Editing an antibody against a DUF7673 protein

The starting design is an antibody Fv whose heavy chain (HC) and light chain (LC) sit across helices and adjoining loops of the target, a DUF7673 domain-containing protein from Gammaproteobacteria. All structures and binding effects here are computed predictions, not experimental findings.

Target: MATVTMDSTTRQALERLIAVALRDTGQSRRCADFLLAWHNAGENGGLDLTTLWGMDEELASACGVVFLWIASHRAYPEDLGYGDDLQRIWALWRSGE

Starting design: VH: QVQLQESGPGLVKPSETLSLTCTVSGFSDNLRSWHWVRQAPGKGLEWLGVIYLGGTTKYNTPFTSRLTISVDTSKNQFSLKLSSVTAADTAVYYCARMDIYSLGHWGQGTLVTVSS VL: EIVLTQSPDFQSVTPKEKVTITCRASQSILVLLHWYQQKPDQSPKLLIKHAKKLESGIPSRFSGSGSGTDFTLTINSLEAEDAATYYCQQMFNYPYTFGQGTKLEIK

Predicted starting complex, target first:
């Protein structure tokens, strides 16, 4: 089975979402909600699509770019090198719940 | 509800390759990552490695040259191959699924004995 | 590699007593420490995940505490069916590792 790769444009969008999710704002929680639903919706909660309405336009657009990539690639953040980042995002936004 | 079952030969000769399959049932759209863990008779648990859906693997250090983990999503199967086995590789082999950074679902285990 | 050291290795216990098992990590693993129960000839069973969270279907007499390097599994009124070997495990960094196990026996 071949290892999945991500193009640089989508990777930049993903890294922007990760960077924001690692902060402590309402925008950060919304970015985390997107990433953690991708990571494990059953345990982390699914994504309410109207969450995008509360995001800055740049961040909502980044979600759209990453969403389209997910639709055509069966992979998780760990496959892309972001496992440690997602673990930290989970610790910030889900471990106390 | 996800269920896991290991299968494969229970007896393997020294120097040969141990080959096991874990079959996943109880349909799930979110196949996360699959782990292999073993336990030598009377001993503790030893993590062998993981495969993620996108094909990325991580192996425990002693096994990096001998272990191959693969996934066939069309068959809902994960496989383990351990080459060049010795008596030290005699163990019960478990497959397990990671949920959120923990192993919440385990197969029943299959004993593999390495003997001439 | 992160080493997990459990204490004690063995304990003979009386029903209804409180039992405490400890697990110490060689470096901080935050809350990514899990406890498993294994009865003879059975698969390990997840009891406690993320240091403190009781897995669904596990009796409330089991509890977990700790973060960082020092973790504790507590059984607050031992029952005969709790005789088993208990393992801690970290999933903070590769390779994932287990403690050496703590065997509980009923007096």
């Amino acid at each position: 089975m071949a290892t999945v790769t991500m193009d640089s444009t989508t990777r930049q969008a993903l890294e922007r979402l990760i960077a924001v999710a690692l902060r402590d704002t309402g925008q950060s929680r919304r970015c985390a909600d997107f990433l953690l639903a991708w990571h494990n919706a059953g345990e982390n909660g699914g994504l309410d699509l109207t969450t995008l309405w509360g995001m800055d336009e740049e961040l909502a657009s980044a979600c759209g770019v990453v969403f389209l990539w997910i639709a055509s690639h069966r992979a998780y953040p760990e496959d892309l090198g972001y496992g440690d980042d997602l673990q930290r995002i989970w610790a910030l936004w889900r471990s106390g719940e | 509800q996800v269920q896991l079952q290991e299968s494969g030969p229970g007896l393997v000769k020294p120097s040969e390759t141990l080959s096991l399959t874990c079959t996943v049932s109880g349909f799930s759209d979110n196949l996360r990552s699959w782990h292999w863990v073993r336990q030598a008779p009377g001993k503790g648990l030893e993590w062998l490695g993981v495969i993620y859906l996108g094909g990325t693997t991580k192996y425990n250090t002693p096994f990096t040259s001998r272990l191959t983990i693969s996934v066939d999503t069309s068959k809902n199967q994960f496989s383990l191959k351990l080459s060049s086995v010795t008596a030290a590789d005699t163990a019960v082999y478990y497959c397990a699924r990671m949920d959120i950074y923990s192993l919440g679902h385990w197969g029943q285990g299959t004993l593999v004995t390495v003997s001439s | 590699e992160i080493v997990l050291t459990q204490s004690p290795d063995f304990q003979s216990v009386t029903p209804k007593e409180k039992v405490t098992i400890t697990c110490r990590a060689s470096q901080s693993i935050l809350v990514l420490l899990h406890w498993y129960q294994q009865k003879p000839d059975q698969s390990p069973k997840l009891l406690i995940k993320h240091a403190k969270k009781l897995e669904s279907g596990i009796p409330s007499r089991f509890s977990g505490s700790g973060s960082g390097t020092d973790f504790t599994l507590t059984i607050n009124s031992l029952e005969a069916e709790d005789a088993a070997t208990y393992y801690c495990q970290q999933m903070f960094n590769y390779p994932y590792t287990f403690g050496q196990g703590t065997k509980l026996e009923i007096k």

Numbering is sequential along each chain, and residues without an HC or LC label belong to the target. HC R32 forms a salt bridge with E78, the second HC loop hydrogen-bonds to D79, and the third joins the LC around Q87 and W90. Each candidate is compared with the reference, the best design so far.

HC T56 rests against D79 and hydrogen-bonds to it through both side chain and backbone. If HC T56→L were the only edit, would binding remain the same? No, it is predicted to increase, and this candidate becomes the reference. Leucine gives up those bonds and only grazes E78, D79 and G81, so the contacts do not explain the gain.

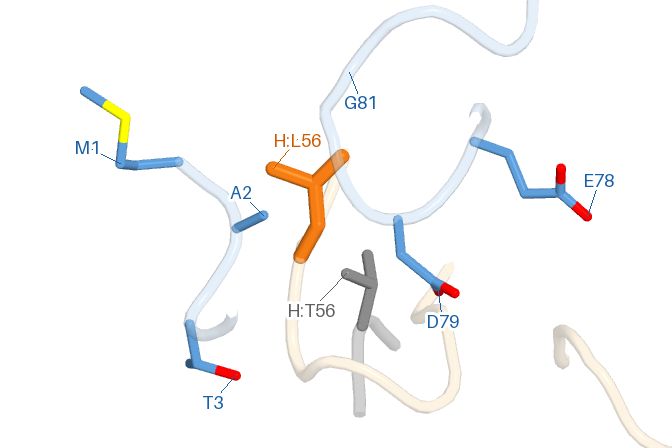
HC T56→L near E78, D79 and G81, with the old side chain gray, the new one orange and target residues blue. Dashes in these pictures mark polar contacts in a single prediction; some don't hold up in repeat predictions, and the text doesn't count them.

HC Y101 lies against H39, Q87 and W90 and hydrogen-bonds to H39. Would HC Y101→L lose grip on the target? Yes, its modelled grip loosens greatly. Leucine keeps Q87 and W90 but loses H39, while the HC L53 backbone gains a bond to D79. A branched, nonpolar side chain may fit this partly polar site poorly.

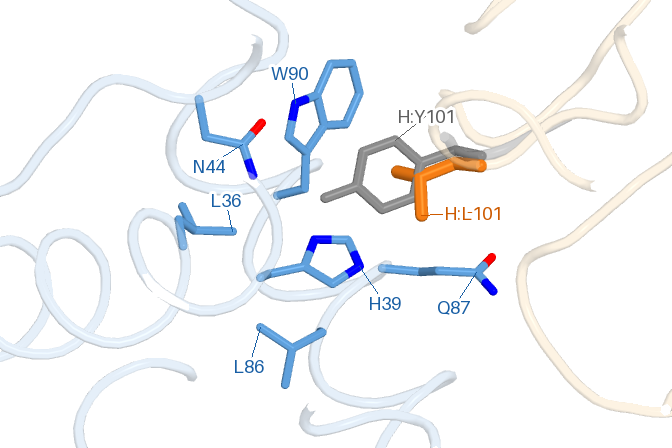
HC Y101→L beside H39, Q87 and W90.

Besides pairing with E78, HC R32 hydrogen-bonds to Y76 and the H39 backbone. LC Y94 leans on D84 and bonds to it through its own backbone. Would HC R32→Y / LC Y94→F make the binder better? Probably not; the prediction is far worse, with no reliable pose. Losing the positive charge beside E78 is a plausible cause, but the edits are not separated.

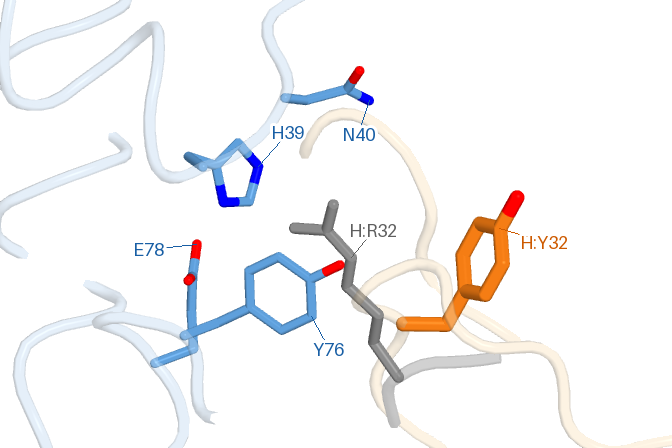
HC R32→Y near H39, Y76 and E78.

HC L56 skims E78, D79 and G81, while HC Y101 engages H39, Q87 and W90. Is HC L56→I / HC Y101→S a gain or a loss for binding? Seemingly neither; the prediction is a wash, and the reference stands. Isoleucine remains peripheral and serine just brushes Q87. New backbone bonds, from HC G54 to V4 and HC I100 to Q87, may offset the missing ring.

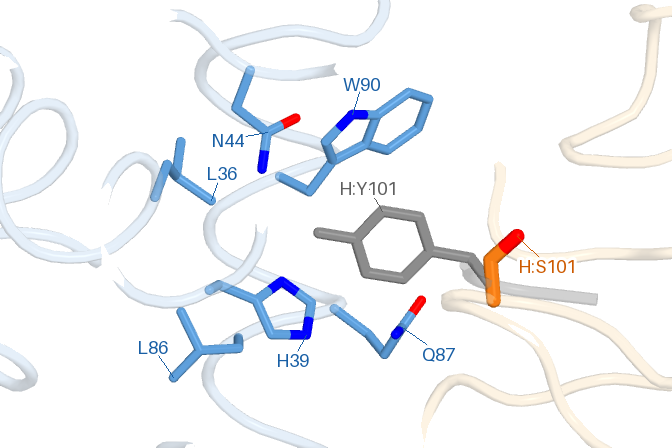
HC Y101→S with H39, Q87 and W90.

HC R32 reaches H39, Y76 and E78 together. Does HC R32→K push affinity up or down? Sharply down in the model, which finds no dependable pose. Lysine keeps the charge, so the site probably also needs arginine's flat guanidinium group, which donates hydrogen bonds in several directions.

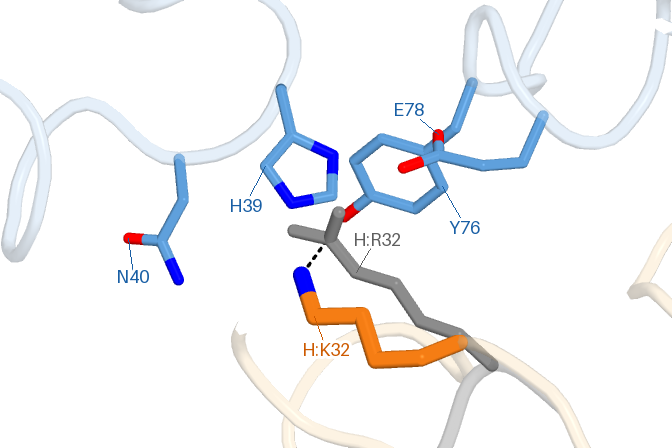
HC R32→K beside H39, Y76 and E78.

LC H50 sits against W90. With LC H50→W as the only difference, would binding stay the same? No, it is predicted to decrease. Tryptophan still meets W90 and finds no new partner. Its bulk may be awkward here, though the contacts show no clear cause.

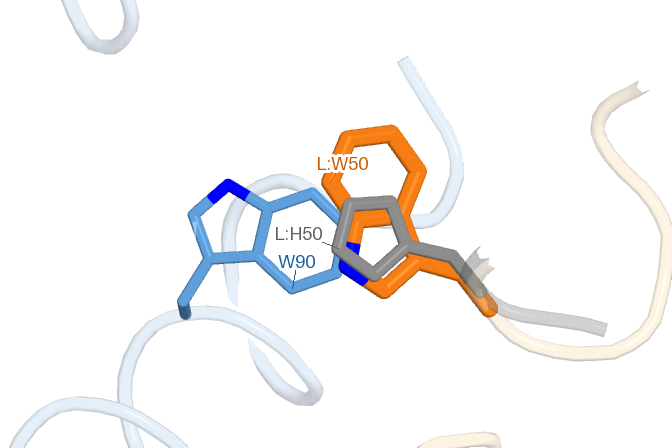
LC H50→W beside W90.

LC L32 touches Q87, R88 and A91, and LC Y94 holds D84. Would LC L32→W / LC Y94→T lose grip? Yes, the computed grip loosens. Tryptophan trades R88 and A91 for W90, and threonine makes no lasting contact. HC L53 gains contacts, but HC R32 loses its salt bridge and HC Y101 loses H39, suggesting that the pair shifts how the antibody sits.

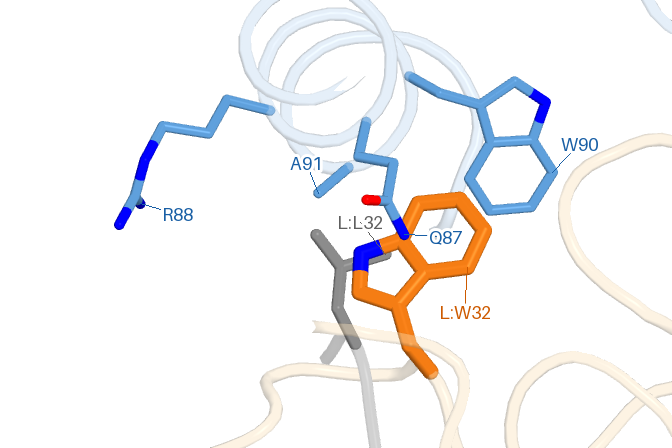
LC L32→W among Q87, R88, W90 and A91.

HC L56 lightly touches the stretch around D79, and HC Y101 bonds to H39 while resting on Q87 and W90. Would HC L56→S / HC Y101→F improve the binder? Probably not; it looks far worse, and the model cannot place it with confidence. The lost tyrosine hydroxyl may matter, since polar serine was tolerated there and leucine was not, but neither edit is isolated.

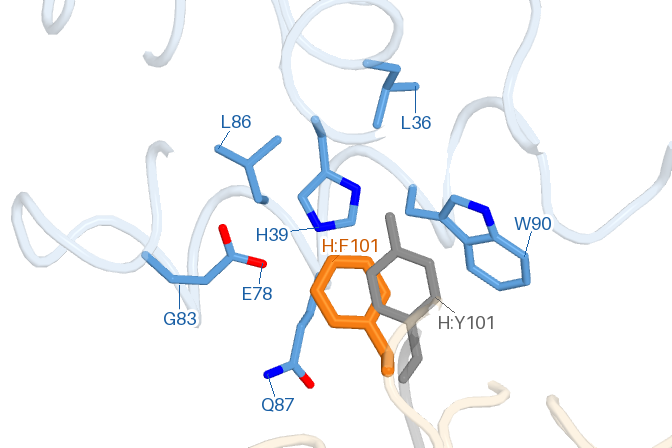
HC Y101→F near H39, Q87 and W90.

HC R32 offers both packing against Y76 and polar links to H39, Y76 and E78. Is HC R32→M a gain or a loss? Seemingly a large loss, with no trustworthy pose predicted. Methionine is long and flexible but uncharged, so length alone appears insufficient.

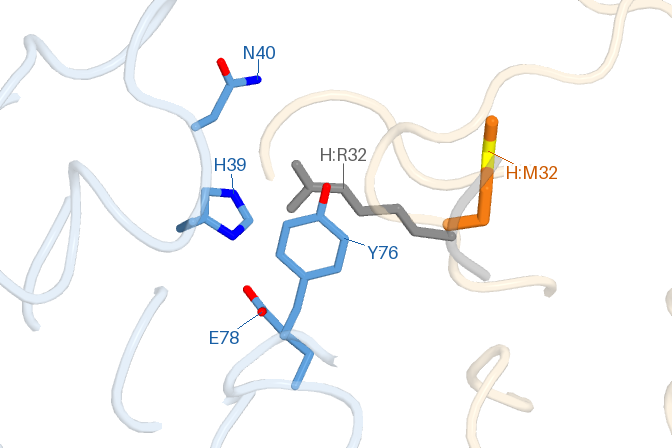
HC R32→M with H39, Y76 and E78.

HC R32 pairs with E78, and HC L56 grazes the same acidic patch. Does HC R32→Y / HC L56→K move affinity up or down? Far down by prediction, and no convincing pose emerges. A lysine near the patch apparently cannot make up for the arginine, although its own effect is unknown.

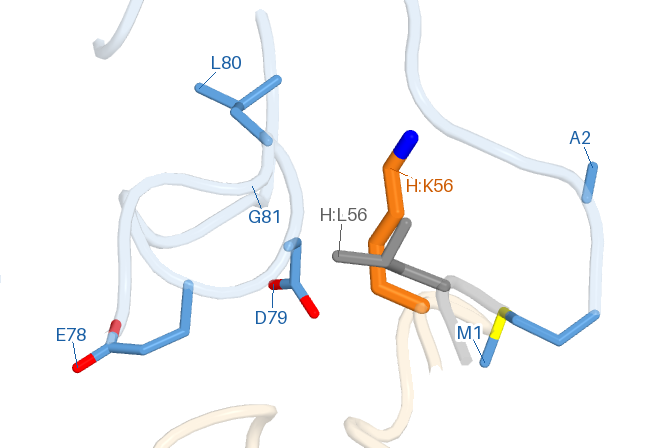
HC L56→K near E78, D79 and G81.

LC Y94 contacts D84, and LC Y96 hydrogen-bonds to D84 and Q87. Would binding be unchanged by LC Y94→M / LC Y96→F? No, it is expected to fall steeply, leaving the pose uncertain. Phenylalanine lacks the hydroxyl for those bonds, a likely cost, though methionine may contribute too.

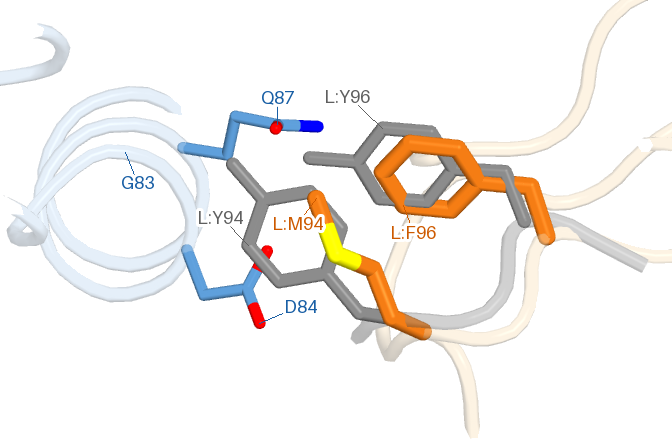
LC Y94→M / LC Y96→F beside G83, D84 and Q87.

LC F92 lies against R88 and bonds to it through its backbone, and LC N93 also hydrogen-bonds to R88. Would LC F92→Y / LC N93→S lose grip? No, the predicted grip tightens greatly, and both edits enter the reference. Tyrosine keeps phenylalanine's contacts, while serine only brushes D84 and R88. Elsewhere, HC G54 gains a backbone bond to V4, HC I100 moves from E43 to H39 and N40, and HC Y101 releases H39. This resettling may underlie the gain, which cannot be assigned to either edit.

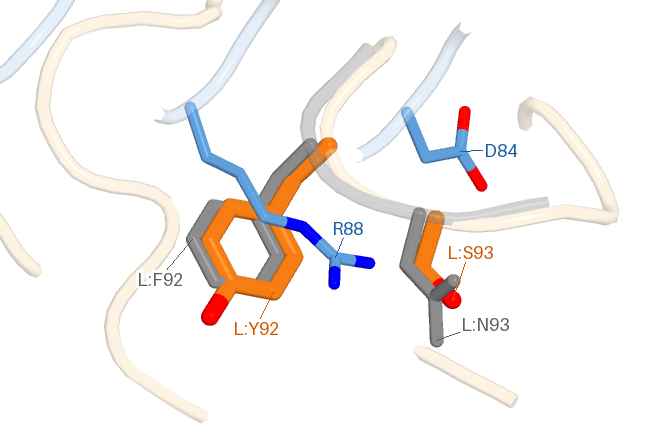
LC F92→Y / LC N93→S with D84 and R88.

HC S33 has no stable contact with the target. Would HC S33→G make the binder better? Probably not; it looks worse in the model. Glycine makes no stable contact either, while HC R32 gains packing against E78 and HC I100 loses H39. Added flexibility next to the arginine is a possible cause, but the contacts leave this open.

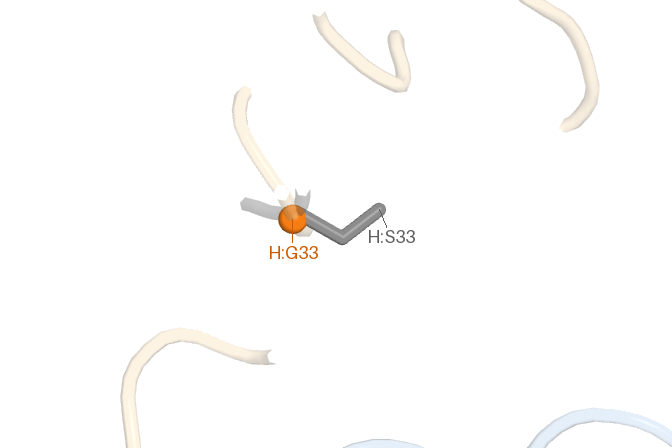
HC S33→G, with no target residue close enough to draw.

HC R32 still holds H39, Y76 and E78, and LC Y92 rests on R88. Is HC R32→K / LC Y92→F a gain or a loss? Seemingly a heavy loss in predicted binding, despite some new contacts elsewhere. Phenylalanine preserves the R88 contacts, whereas lysine holds nothing steadily. Since lysine alone was already costly, it is the likelier cause.

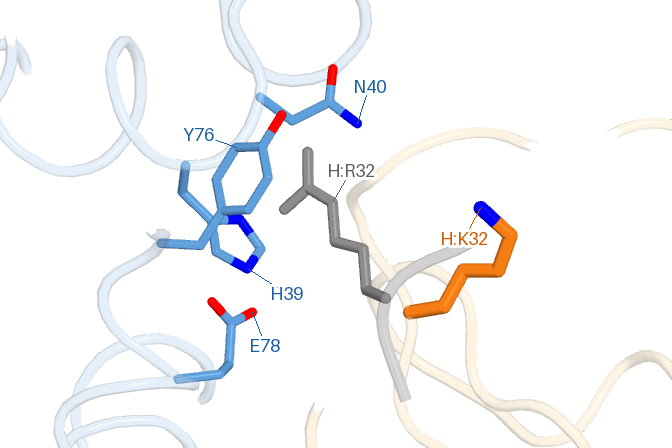
HC R32→K near H39, N40, Y76 and E78.

HC L103 makes no lasting target contact, while LC Y94 meets D84 through packing and a backbone bond. Does HC L103→I / LC Y94→T push affinity up or down? Up, the model predicts, and both edits join the reference. Isoleucine stays off the target, and threonine keeps the backbone bond while adding a side-chain bond to D84. HC Y101 regains H39 and HC M98 meets Q87, though backbone bonds from HC G54 and HC I100 disappear. A short hydroxyl side chain may suit D84, but it made no such bond alongside LC L32→W, so context seems to matter and the credit stays with the pair.

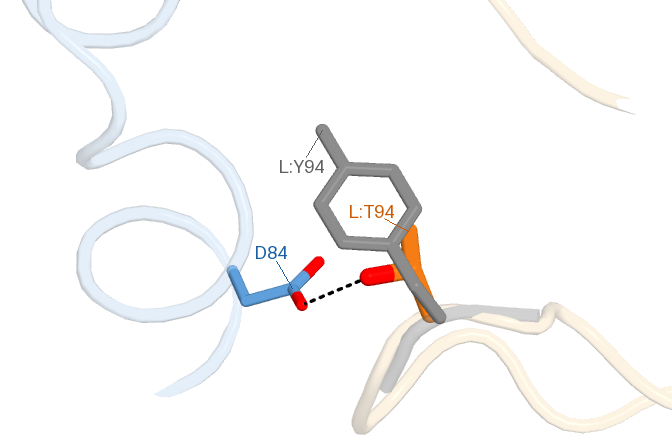
LC Y94→T beside D84.

LC K53 only skims W90 and S95. If LC K53→S were the sole difference, would binding remain the same? Yes, it is predicted to stay about level, and the reference is kept. Serine loses those faint contacts, which probably contributed little.

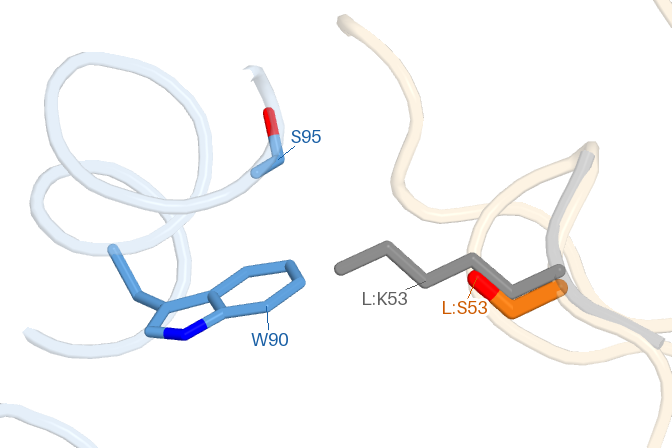
LC K53→S near W90 and S95.

The best design overall carries HC T56→L / HC L103→I / LC F92→Y / LC N93→S / LC Y94→T. It is predicted to bind far better than the start, with a confidently modelled interface.

Final design: VH: QVQLQESGPGLVKPSETLSLTCTVSGFSDNLRSWHWVRQAPGKGLEWLGVIYLGGLTKYNTPFTSRLTISVDTSKNQFSLKLSSVTAADTAVYYCARMDIYSIGHWGQGTLVTVSS VL: EIVLTQSPDFQSVTPKEKVTITCRASQSILVLLHWYQQKPDQSPKLLIKHAKKLESGIPSRFSGSGSGTDFTLTINSLEAEDAATYYCQQMYSTPYTFGQGTKLEIK

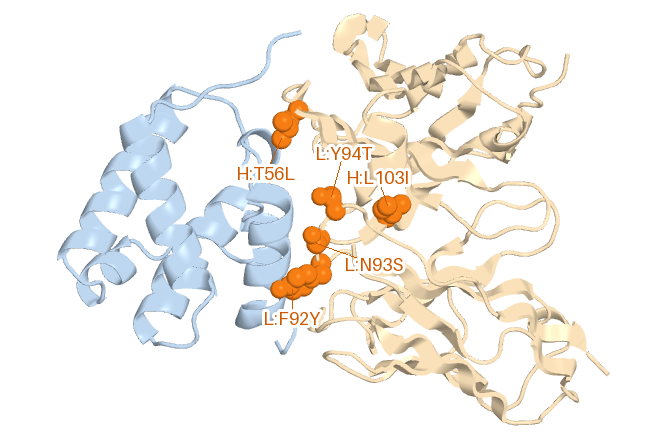
The final complex, with the target pale blue, the binder pale orange and side chains that differ from the start as orange spheres.

Against this target, the predictions most consistently favor arginine at HC 32, facing H39, Y76 and E78. They favor keeping tyrosine at HC 101, between H39, Q87 and W90, although serine is tolerated in one pairing, and tyrosine at LC 96 to bond with D84 and Q87. Along the helix from D84 to A91, they prefer leucine at LC 32, histidine at LC 50, tyrosine with serine at LC 92 and LC 93, and threonine at LC 94 when accompanied by isoleucine at HC 103. Leucine suits the rim at HC 56. They argue against replacing the arginine, even with lysine, placing glycine beside it, putting purely nonpolar side chains at HC 101 or LC 96, and adding tryptophan at LC 32 or LC 50, though several of these cautions rest on paired edits.